Designing a nanobody against a Benincaseae reverse transcriptase

The nanobody covers a mostly helical surface near the start of the target chain, along with a neighboring patch of strand. Charged and polar side chains mix there with a few hydrophobic ones. The target is a reverse transcriptase from Benincaseae, possibly just one domain of it.

Target sequence: MSCVVQSSLVIEIVRRQSEDINLQKKLEKSKKGLEVEFELRTDRAIVKQGRLCVSNISKLKNAILEEAHSATYTMHPGSTKMYRTLKKTYWWSGMKREIAEYVDRCLICQ

Starting nanobody: QVQLVESGGGLVQPGRSLRLSCAASGYTIEYFKMAWYRQAPGKQRELVASIDNLDSTEYADSVKGRFTISRDNGKNTVYLQMNSLKPEDTAVYYCNVGSGEYWGQGTQVTVSS

Modelled complex:
């Protein structure tokens, strides 16, 4: 049986949602049927179509981007591949553009 | 419209207990960090206790072991159980949501002989 491990980054993302008034308003609209894309999961995470919503906090977004871009044996994936990978898990407004900007600023990828 | 209504305050003798309630309407407390603050005459408002969306709690050192914050998401209500009350606990107690975005009207707690 596989063990599910929830990272400290994911826990912090979820905790910071409780301080994100705009995300909370989107969830309330969804519960009233005005915008049906946002849900509350059983672990109290707010998701958009199953993707974990990340608040507009530079520290959290940068941690996600750095892990995906620099982690393990990968050779700094380009923006298209990085976006394809991250969108399976995360959502935030302007995500594709911000990933492209992050990759553009990477000295190794230049 | 978001509305927070505190209740349960009163005059009690030292050593006694009170339970404060904060009933919320216009939003769902399950998604928010909820907090109790207090303000004694001539002093700044101070954090007493908080509970986040994952039920993690924090307490001011002056109330640890005596006060317990909790919530009932089904009743959309946050509680503060206050045991072993002391005269220095005398204050107006305020409920807060959204990291200071919304406040209740306050409920007076007076601890004296």
């Amino acid at each position: 049986m596989s063990c599910v491990v929830q990272s400290s980054l994911v826990i912090e993302i979820v905790r910071r949602q409780s301080e994100d008034i705009n995300l909370q308003k989107k969830l309330e609209k969804s519960k009233k049927g005005l915008e049906v894309e946002f849900e509350l999961r059983t672990d109290r995470a707010i998701v958009k179509q199953g993707r974990l919503c990340v608040s507009n906090i530079s520290k959290l977004k940068n941690a996600i981007l750095e892990e995906a871009h620099s982690a393990t044996y990968t050779m700094h994936p380009g923006s298209t591949k990085m976006y394809r990978t991250l969108k399976k898990t995360y959502w935030w407004s302007g995500m594709k553009r911000e990933i492209a900007e992050y990759v553009d600023r990477c000295l190794i990828c230049q | 419209q978001v509305q927070l209504v505190e209740s349960g305050g009163g005059l009690v003798q030292p050593g006694r207990s009170l339970r404060l309630s904060c009933a919320a309407s216009g939003y769902t407390i399950e998604y928010f960090k909820m907090a109790w603050y207090r303000q004694a005459p001539g002093k700044q408002r101070e954090l007493v206790a908080s509970i986040d969306n994952l039920d993690s709690t924090e307490y001011a050192d002056s109330v640890k072991g005596r006060f317990t914050i909790s919530r009932d998401n089904g009743k959309n209500t946050v509680y503060l159980q206050m045991n072993s009350l002391k005269p220095e606990d005398t204050a107006v107690y305020y409920c807060n949501v959204g990291s200071g975005e919304y406040w209740g009207q306050g409920t007076q707690v007076t601890v004296s002989s």

Every structure and outcome here is computed, and none is measured in a lab. Residues are numbered sequentially along each chain, not by an antibody scheme.

At the start, the binder's CDR1 loop sets Y31 and F32 against target Q24, while in CDR2, N53 and L54 meet target V14. Binder D52 forms a salt bridge with target R15, and binder E30 and D55 do so with target R44. Each step edits the best design so far, called the reference, and is compared with it.

1. What does G98A do in CDR3? Result: the design ranks higher and becomes the reference. Glycine has no lasting contact with the target, whereas alanine grazes target E19. The added methyl group may fill a little space or steady the loop.

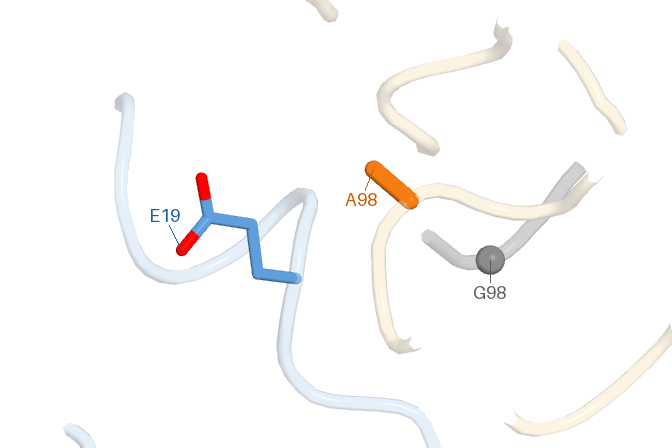
G98A beside target E19, with the old side chain in gray, the new one in orange and target residues in blue. Throughout, dashed lines are the polar contacts of just the one model drawn; some don't hold up in repeat predictions, and the text doesn't count them.

2. How does D55E+E101R fare? Result: it ranks far lower. In the reference, binder D55 pairs with target R44, and E101 in CDR3 rests on target I21. The edited nanobody cannot be placed reliably, so either the longer acid or the reversed charge could be responsible.

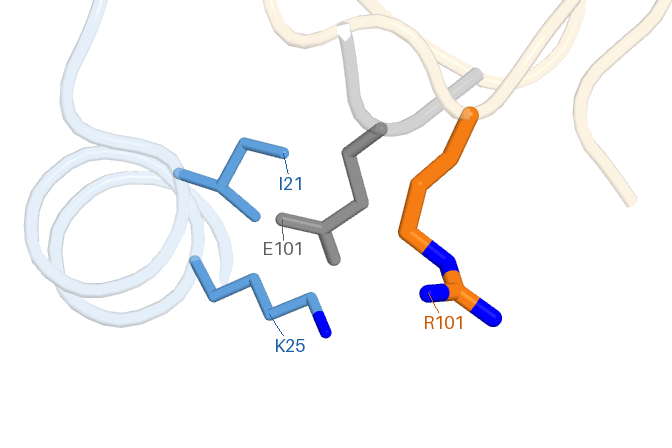
E101R with target I21 and K25.

3. What about F32L+N53T? Result: binding is much less likely, by the model. Binder F32 lies against target I21 and Q24, while binder N53 touches target S18 and hydrogen bonds with target V14 and R44. No dependable complex emerges, perhaps because threonine cannot reach the V14 backbone as asparagine does.

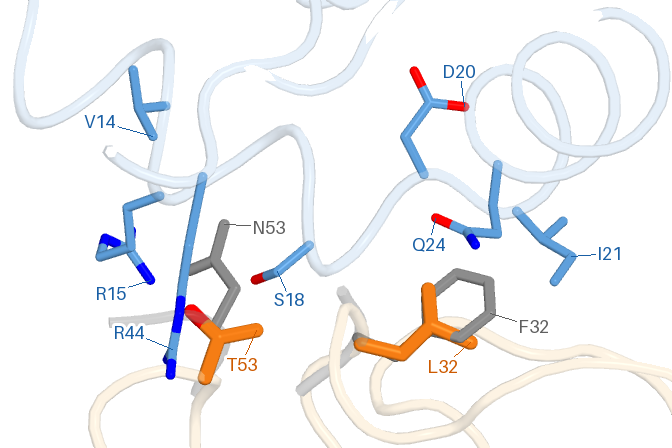
F32L+N53T among target residues including V14, S18, Q24 and R44.

4. What happens with D52N in CDR2? Result: the edit is computed to be unfavorable. The salt bridge to target R15 gives way to glancing contact with target R15 and S18. Asparagine is nearly the same size as aspartate but neutral, which suggests that the charge matters in this reference.

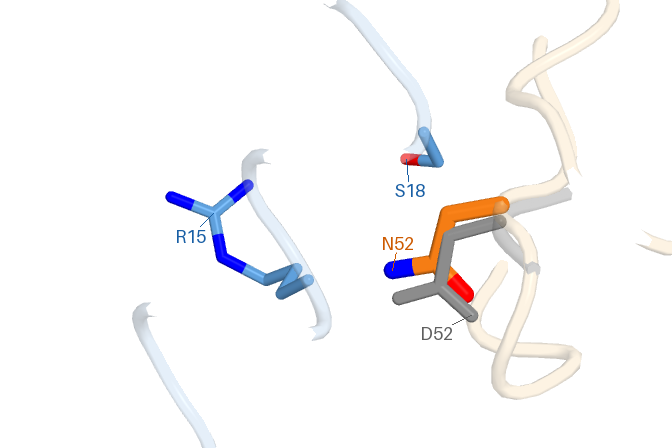
D52N next to target R15 and S18.

5. Where does T28S+E30Y+L54Q land? Result: it ranks far below the reference. Beforehand, binder T28 hydrogen bonds to target E28, binder E30 pairs with target R44, and binder L54 nestles against target V14, R15 and R44. The new arrangement is uncertain, but losing both an acid and a hydrophobic side chain could be costly.

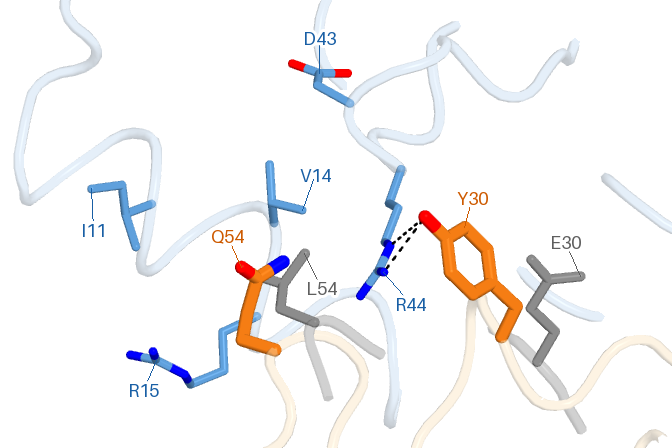
E30Y+L54Q with target residues including V14, R15 and R44.

6. How does CDR2 respond to L54Y+S56R? Result: the pair is computed to be strongly unfavorable. A bulky ring replaces the leucine lying on target V14, R15 and R44, and arginine replaces a serine that only brushes R15. With no trustworthy structure, the effects cannot be separated here.

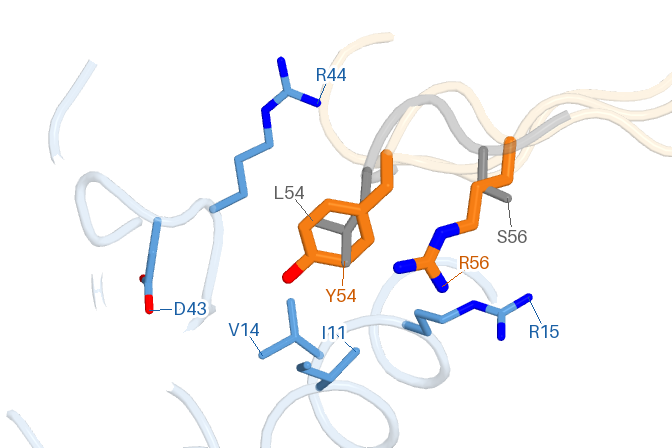
L54Y+S56R near target V14, R15 and R44.

7. What comes of Y31V+S56R? Result: the design is more likely to bind, by the model, and both edits carry forward. Binder V31 gives up tyrosine's contacts with target L27 and K31, but stays against target Q24 and L40, with a backbone hydrogen bond to Q24. Binder R56 leans on target R15 despite their like charges, and binder E30 now reaches target L40. Either edit may supply the gain, though the tolerance of S56R points to L54Y as the likelier problem in step 6.

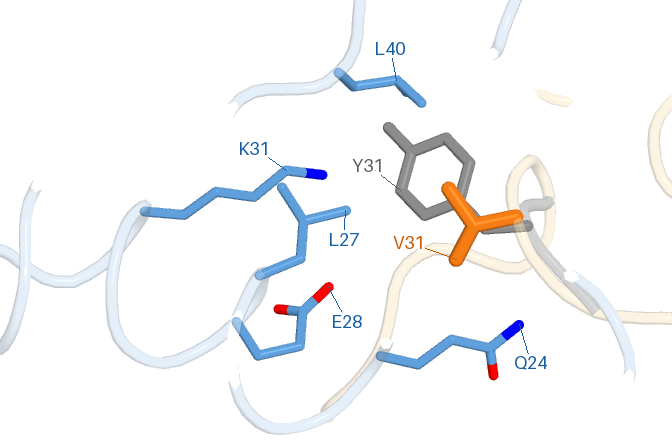
Y31V with target Q24, L27, E28, K31 and L40.

8. What does F32Y+D52S+S99F do? Result: it ranks much lower. Binder F32 contacts target Q24, binder D52 pairs with target R15, and S99 in CDR3 has no stable partner. Removing the acid may hurt as in step 4, but the edited complex is too uncertain to show a cause.

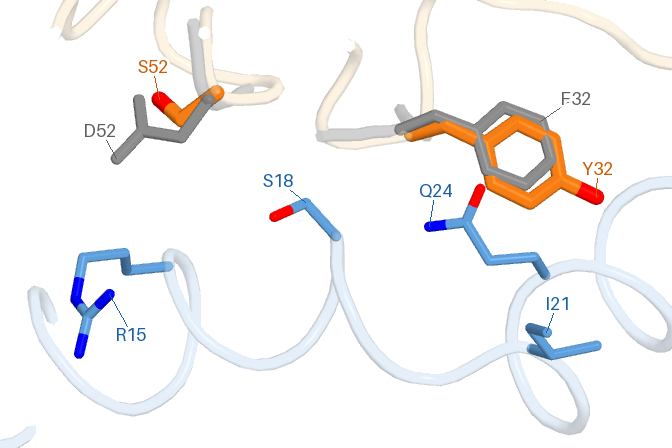
F32Y+D52S with target R15, S18, I21 and Q24.

9. And N53L by itself? Result: the model makes binding far less likely. It finds no convincing placement for the nanobody. Leucine resembles asparagine in size, but its side chain cannot hydrogen bond to the backbone of target V14, so the amide probably helps anchor CDR2.

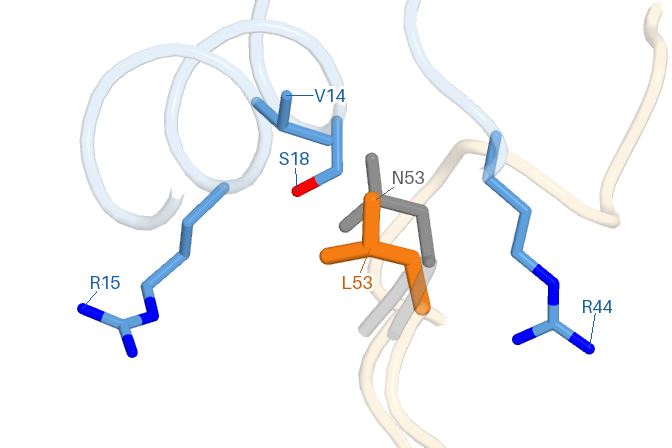
N53L amid target V14, R15, S18 and R44.

10. How does E30Y+V31S+N53Q compare? Result: it is computed to be highly unfavorable. Binder E30 and V31 both touch target L40 in the reference, and their replacements have no reliable position. Glutamine keeps the amide of binder N53 but may overshoot target V14, though the CDR1 edits could matter as much.

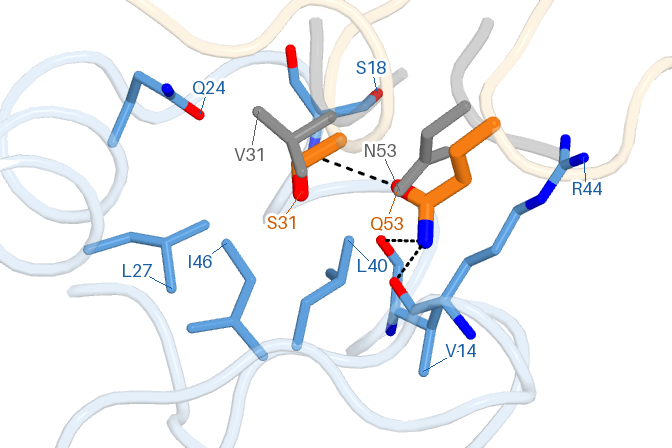
V31S+N53Q with target residues including V14, S18, Q24 and L40.

11. What follows from L54I+Y102H? Result: the design ranks lower. Binder I54 keeps leucine's contact with target R15 but loses target V14. In CDR3, H102 no longer rests on target I21 as tyrosine does. Either loss of hydrophobic contact could explain the drop.

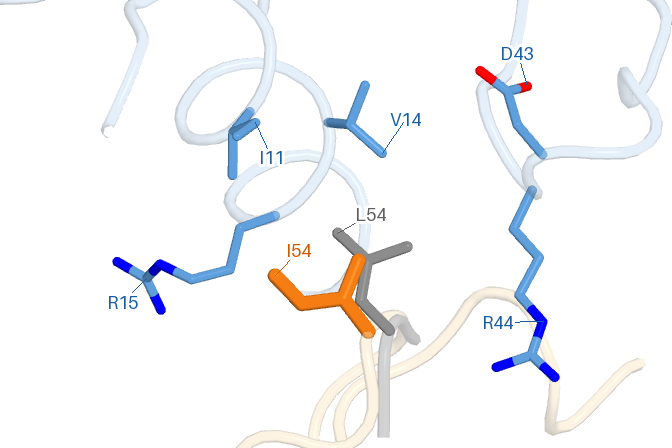
L54I near target V14, R15 and R44.

12. What about L54T alone? Result: it ranks far lower. The reference leucine sits against target V14 and R15, whereas threonine yields no well-defined complex. A shorter, more polar side chain probably covers the valine and the arginine's carbon stem poorly.

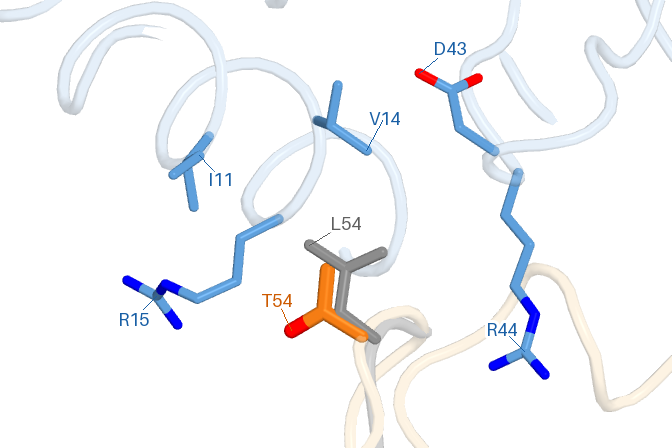
L54T with target I11, V14, R15, D43 and R44.

13. How does V31F+D55E turn out? Result: this design is much less likely to bind, by the model. A ring replaces the valine beside target Q24 and L40, and the acid facing target R44 grows longer. The new contacts cannot be trusted. D55E also appears in step 2, which casts suspicion on it without isolating it.

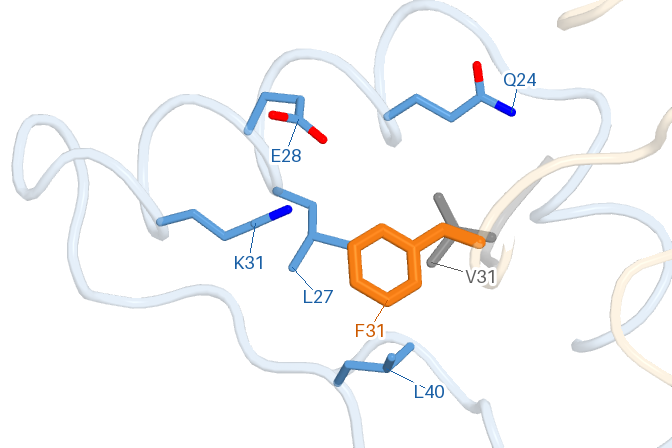
V31F beside target Q24, L27, E28, K31 and L40.

14. What is the effect of I29V+F32I+S99G? Result: the design ranks far higher and becomes the reference. Binder position 29 still has no steady partner, binder I32 keeps the contact with target Q24, and binder G99 skims target I21. Elsewhere, binder V31 gains target R44, while binder E30 loses target L40, binder L54 loses target V14, and binder D52 loses its salt bridge. These contacts do not explain so large a gain. Smaller side chains may let the loops settle differently.

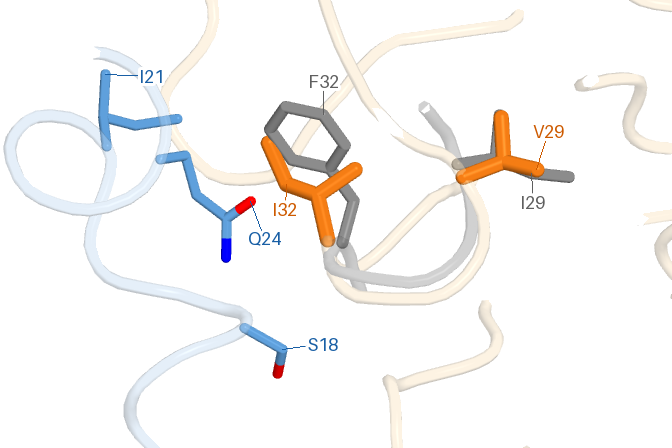
I29V+F32I with target S18, I21 and Q24.

15. Where does Y27L+V31R+L54I stand? Result: it is computed to be very unfavorable. Binder Y27 lightly touches the target helix from I21 to E28, binder V31 lies on target L40 and R44, and binder L54 meets target R15. No clear complex is predicted. The new arginine might be repelled by R44, but L54I is also part of the decline in step 11.

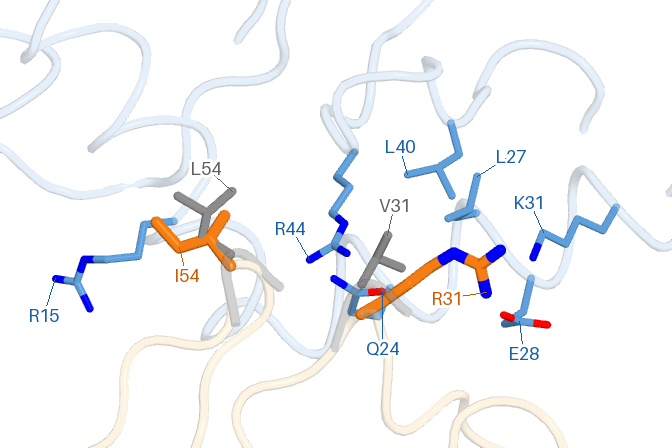
V31R+L54I among target residues including R15, Q24, L40 and R44.

16. What does Y27F+I32R do in CDR1? Result: it ranks much lower. Binder F27 grazes only target E28, while binder R32 adds hydrogen bonds to target Q24 and the backbone of target S18. Packing shifts around them: binder V31 trades target R44 for L27, CDR2 gains contact with target V14 and R15, and binder K33 and A98 ease off target S18 and E19, respectively. The new bonds may not repay that rearrangement.

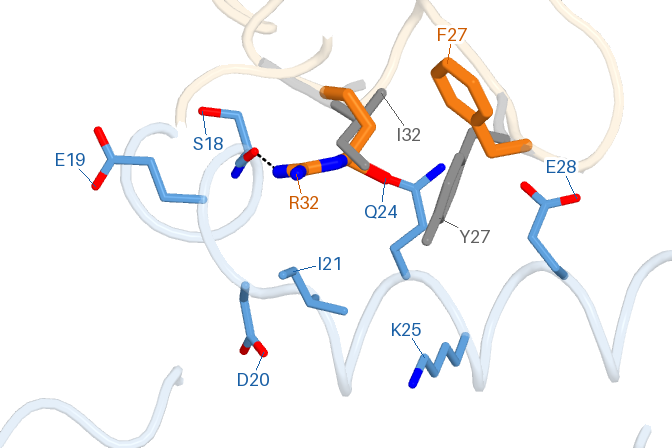
Y27F+I32R with target residues including S18, Q24 and E28.

17. How does T28Y+V31D fare? Result: by the model, binding becomes far less likely. Binder Y28 rests on target K31 but lacks threonine's hydrogen bonds to target E28 and K31. Binder D31 leaves target L40 and forms salt bridges with target K31 and R44, while binder E30 and D55 lose theirs to R44. The new acid may simply compete with existing partners.

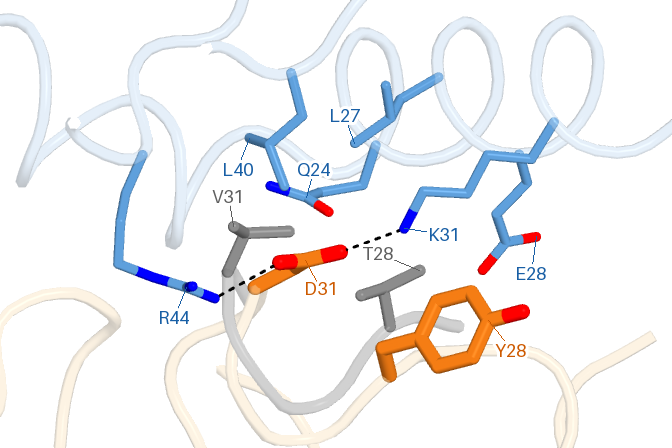
T28Y+V31D near target E28, K31, L40 and R44.

18. What happens with V31L+I32V? Result: the pair ranks lower, so the reference stands. Binder L31 keeps the backbone hydrogen bond to target Q24 and the contact with target L40, but loses target R44. Binder V32 still meets Q24. Binder Y27 settles onto target I21 and binder D52 regains its salt bridge to target R15, so the contacts offer no simple explanation.

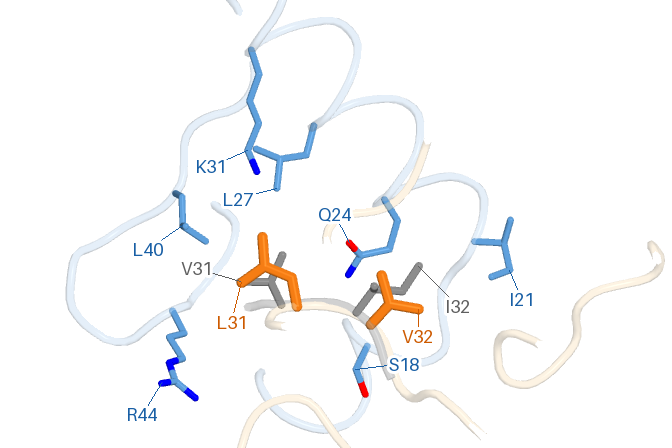
V31L+I32V with target residues including I21, Q24, L40 and R44.

The best design overall comes from step 14 and carries I29V+Y31V+F32I+S56R+G98A+S99G. It ranks far higher than the start, and its interface is predicted with confidence.

Final nanobody: QVQLVESGGGLVQPGRSLRLSCAASGYTVEVIKMAWYRQAPGKQRELVASIDNLDRTEYADSVKGRFTISRDNGKNTVYLQMNSLKPEDTAVYYCNVAGGEYWGQGTQVTVSS

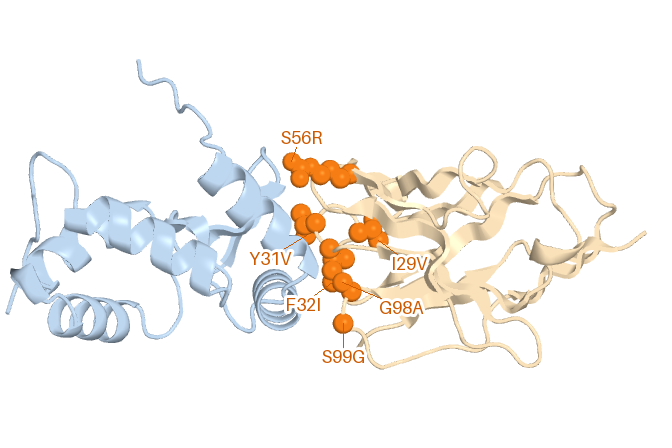
The whole final complex, with the target in pale blue, the binder in pale orange and side chains that differ from the start as orange spheres.

Against this target, the predictions favor an interface carried by CDR1 and CDR2. In CDR1, that means compact hydrophobic side chains, with binder V31 on target L40 and R44 and binder I32 on target Q24. Polar residues flank them: binder T28 hydrogen bonds to target E28 and K31, binder E30 pairs with target R44, and binder K33 engages target S18 and E19.

In CDR2, single edits support keeping N53 for its hydrogen bond to the target V14 backbone, and L54 for its fit against target R15. Binder D52 is preferred to asparagine, although its salt bridge is absent from the final model. Binder D55 supplies a short acid for target R44, and arginine is accepted at binder position 56. In CDR3, V97 lies on target I21, and the small A98 and G99 appear to suit the helix around target E19 and I21.

The predictions argue most clearly against replacing binder N53 or L54. Less directly, since these edits come in combinations, they disfavor lengthening binder D55, putting tyrosine at binder position 28 or 30, and placing a charge at binder position 31 or 32, even when it makes new salt bridges or hydrogen bonds.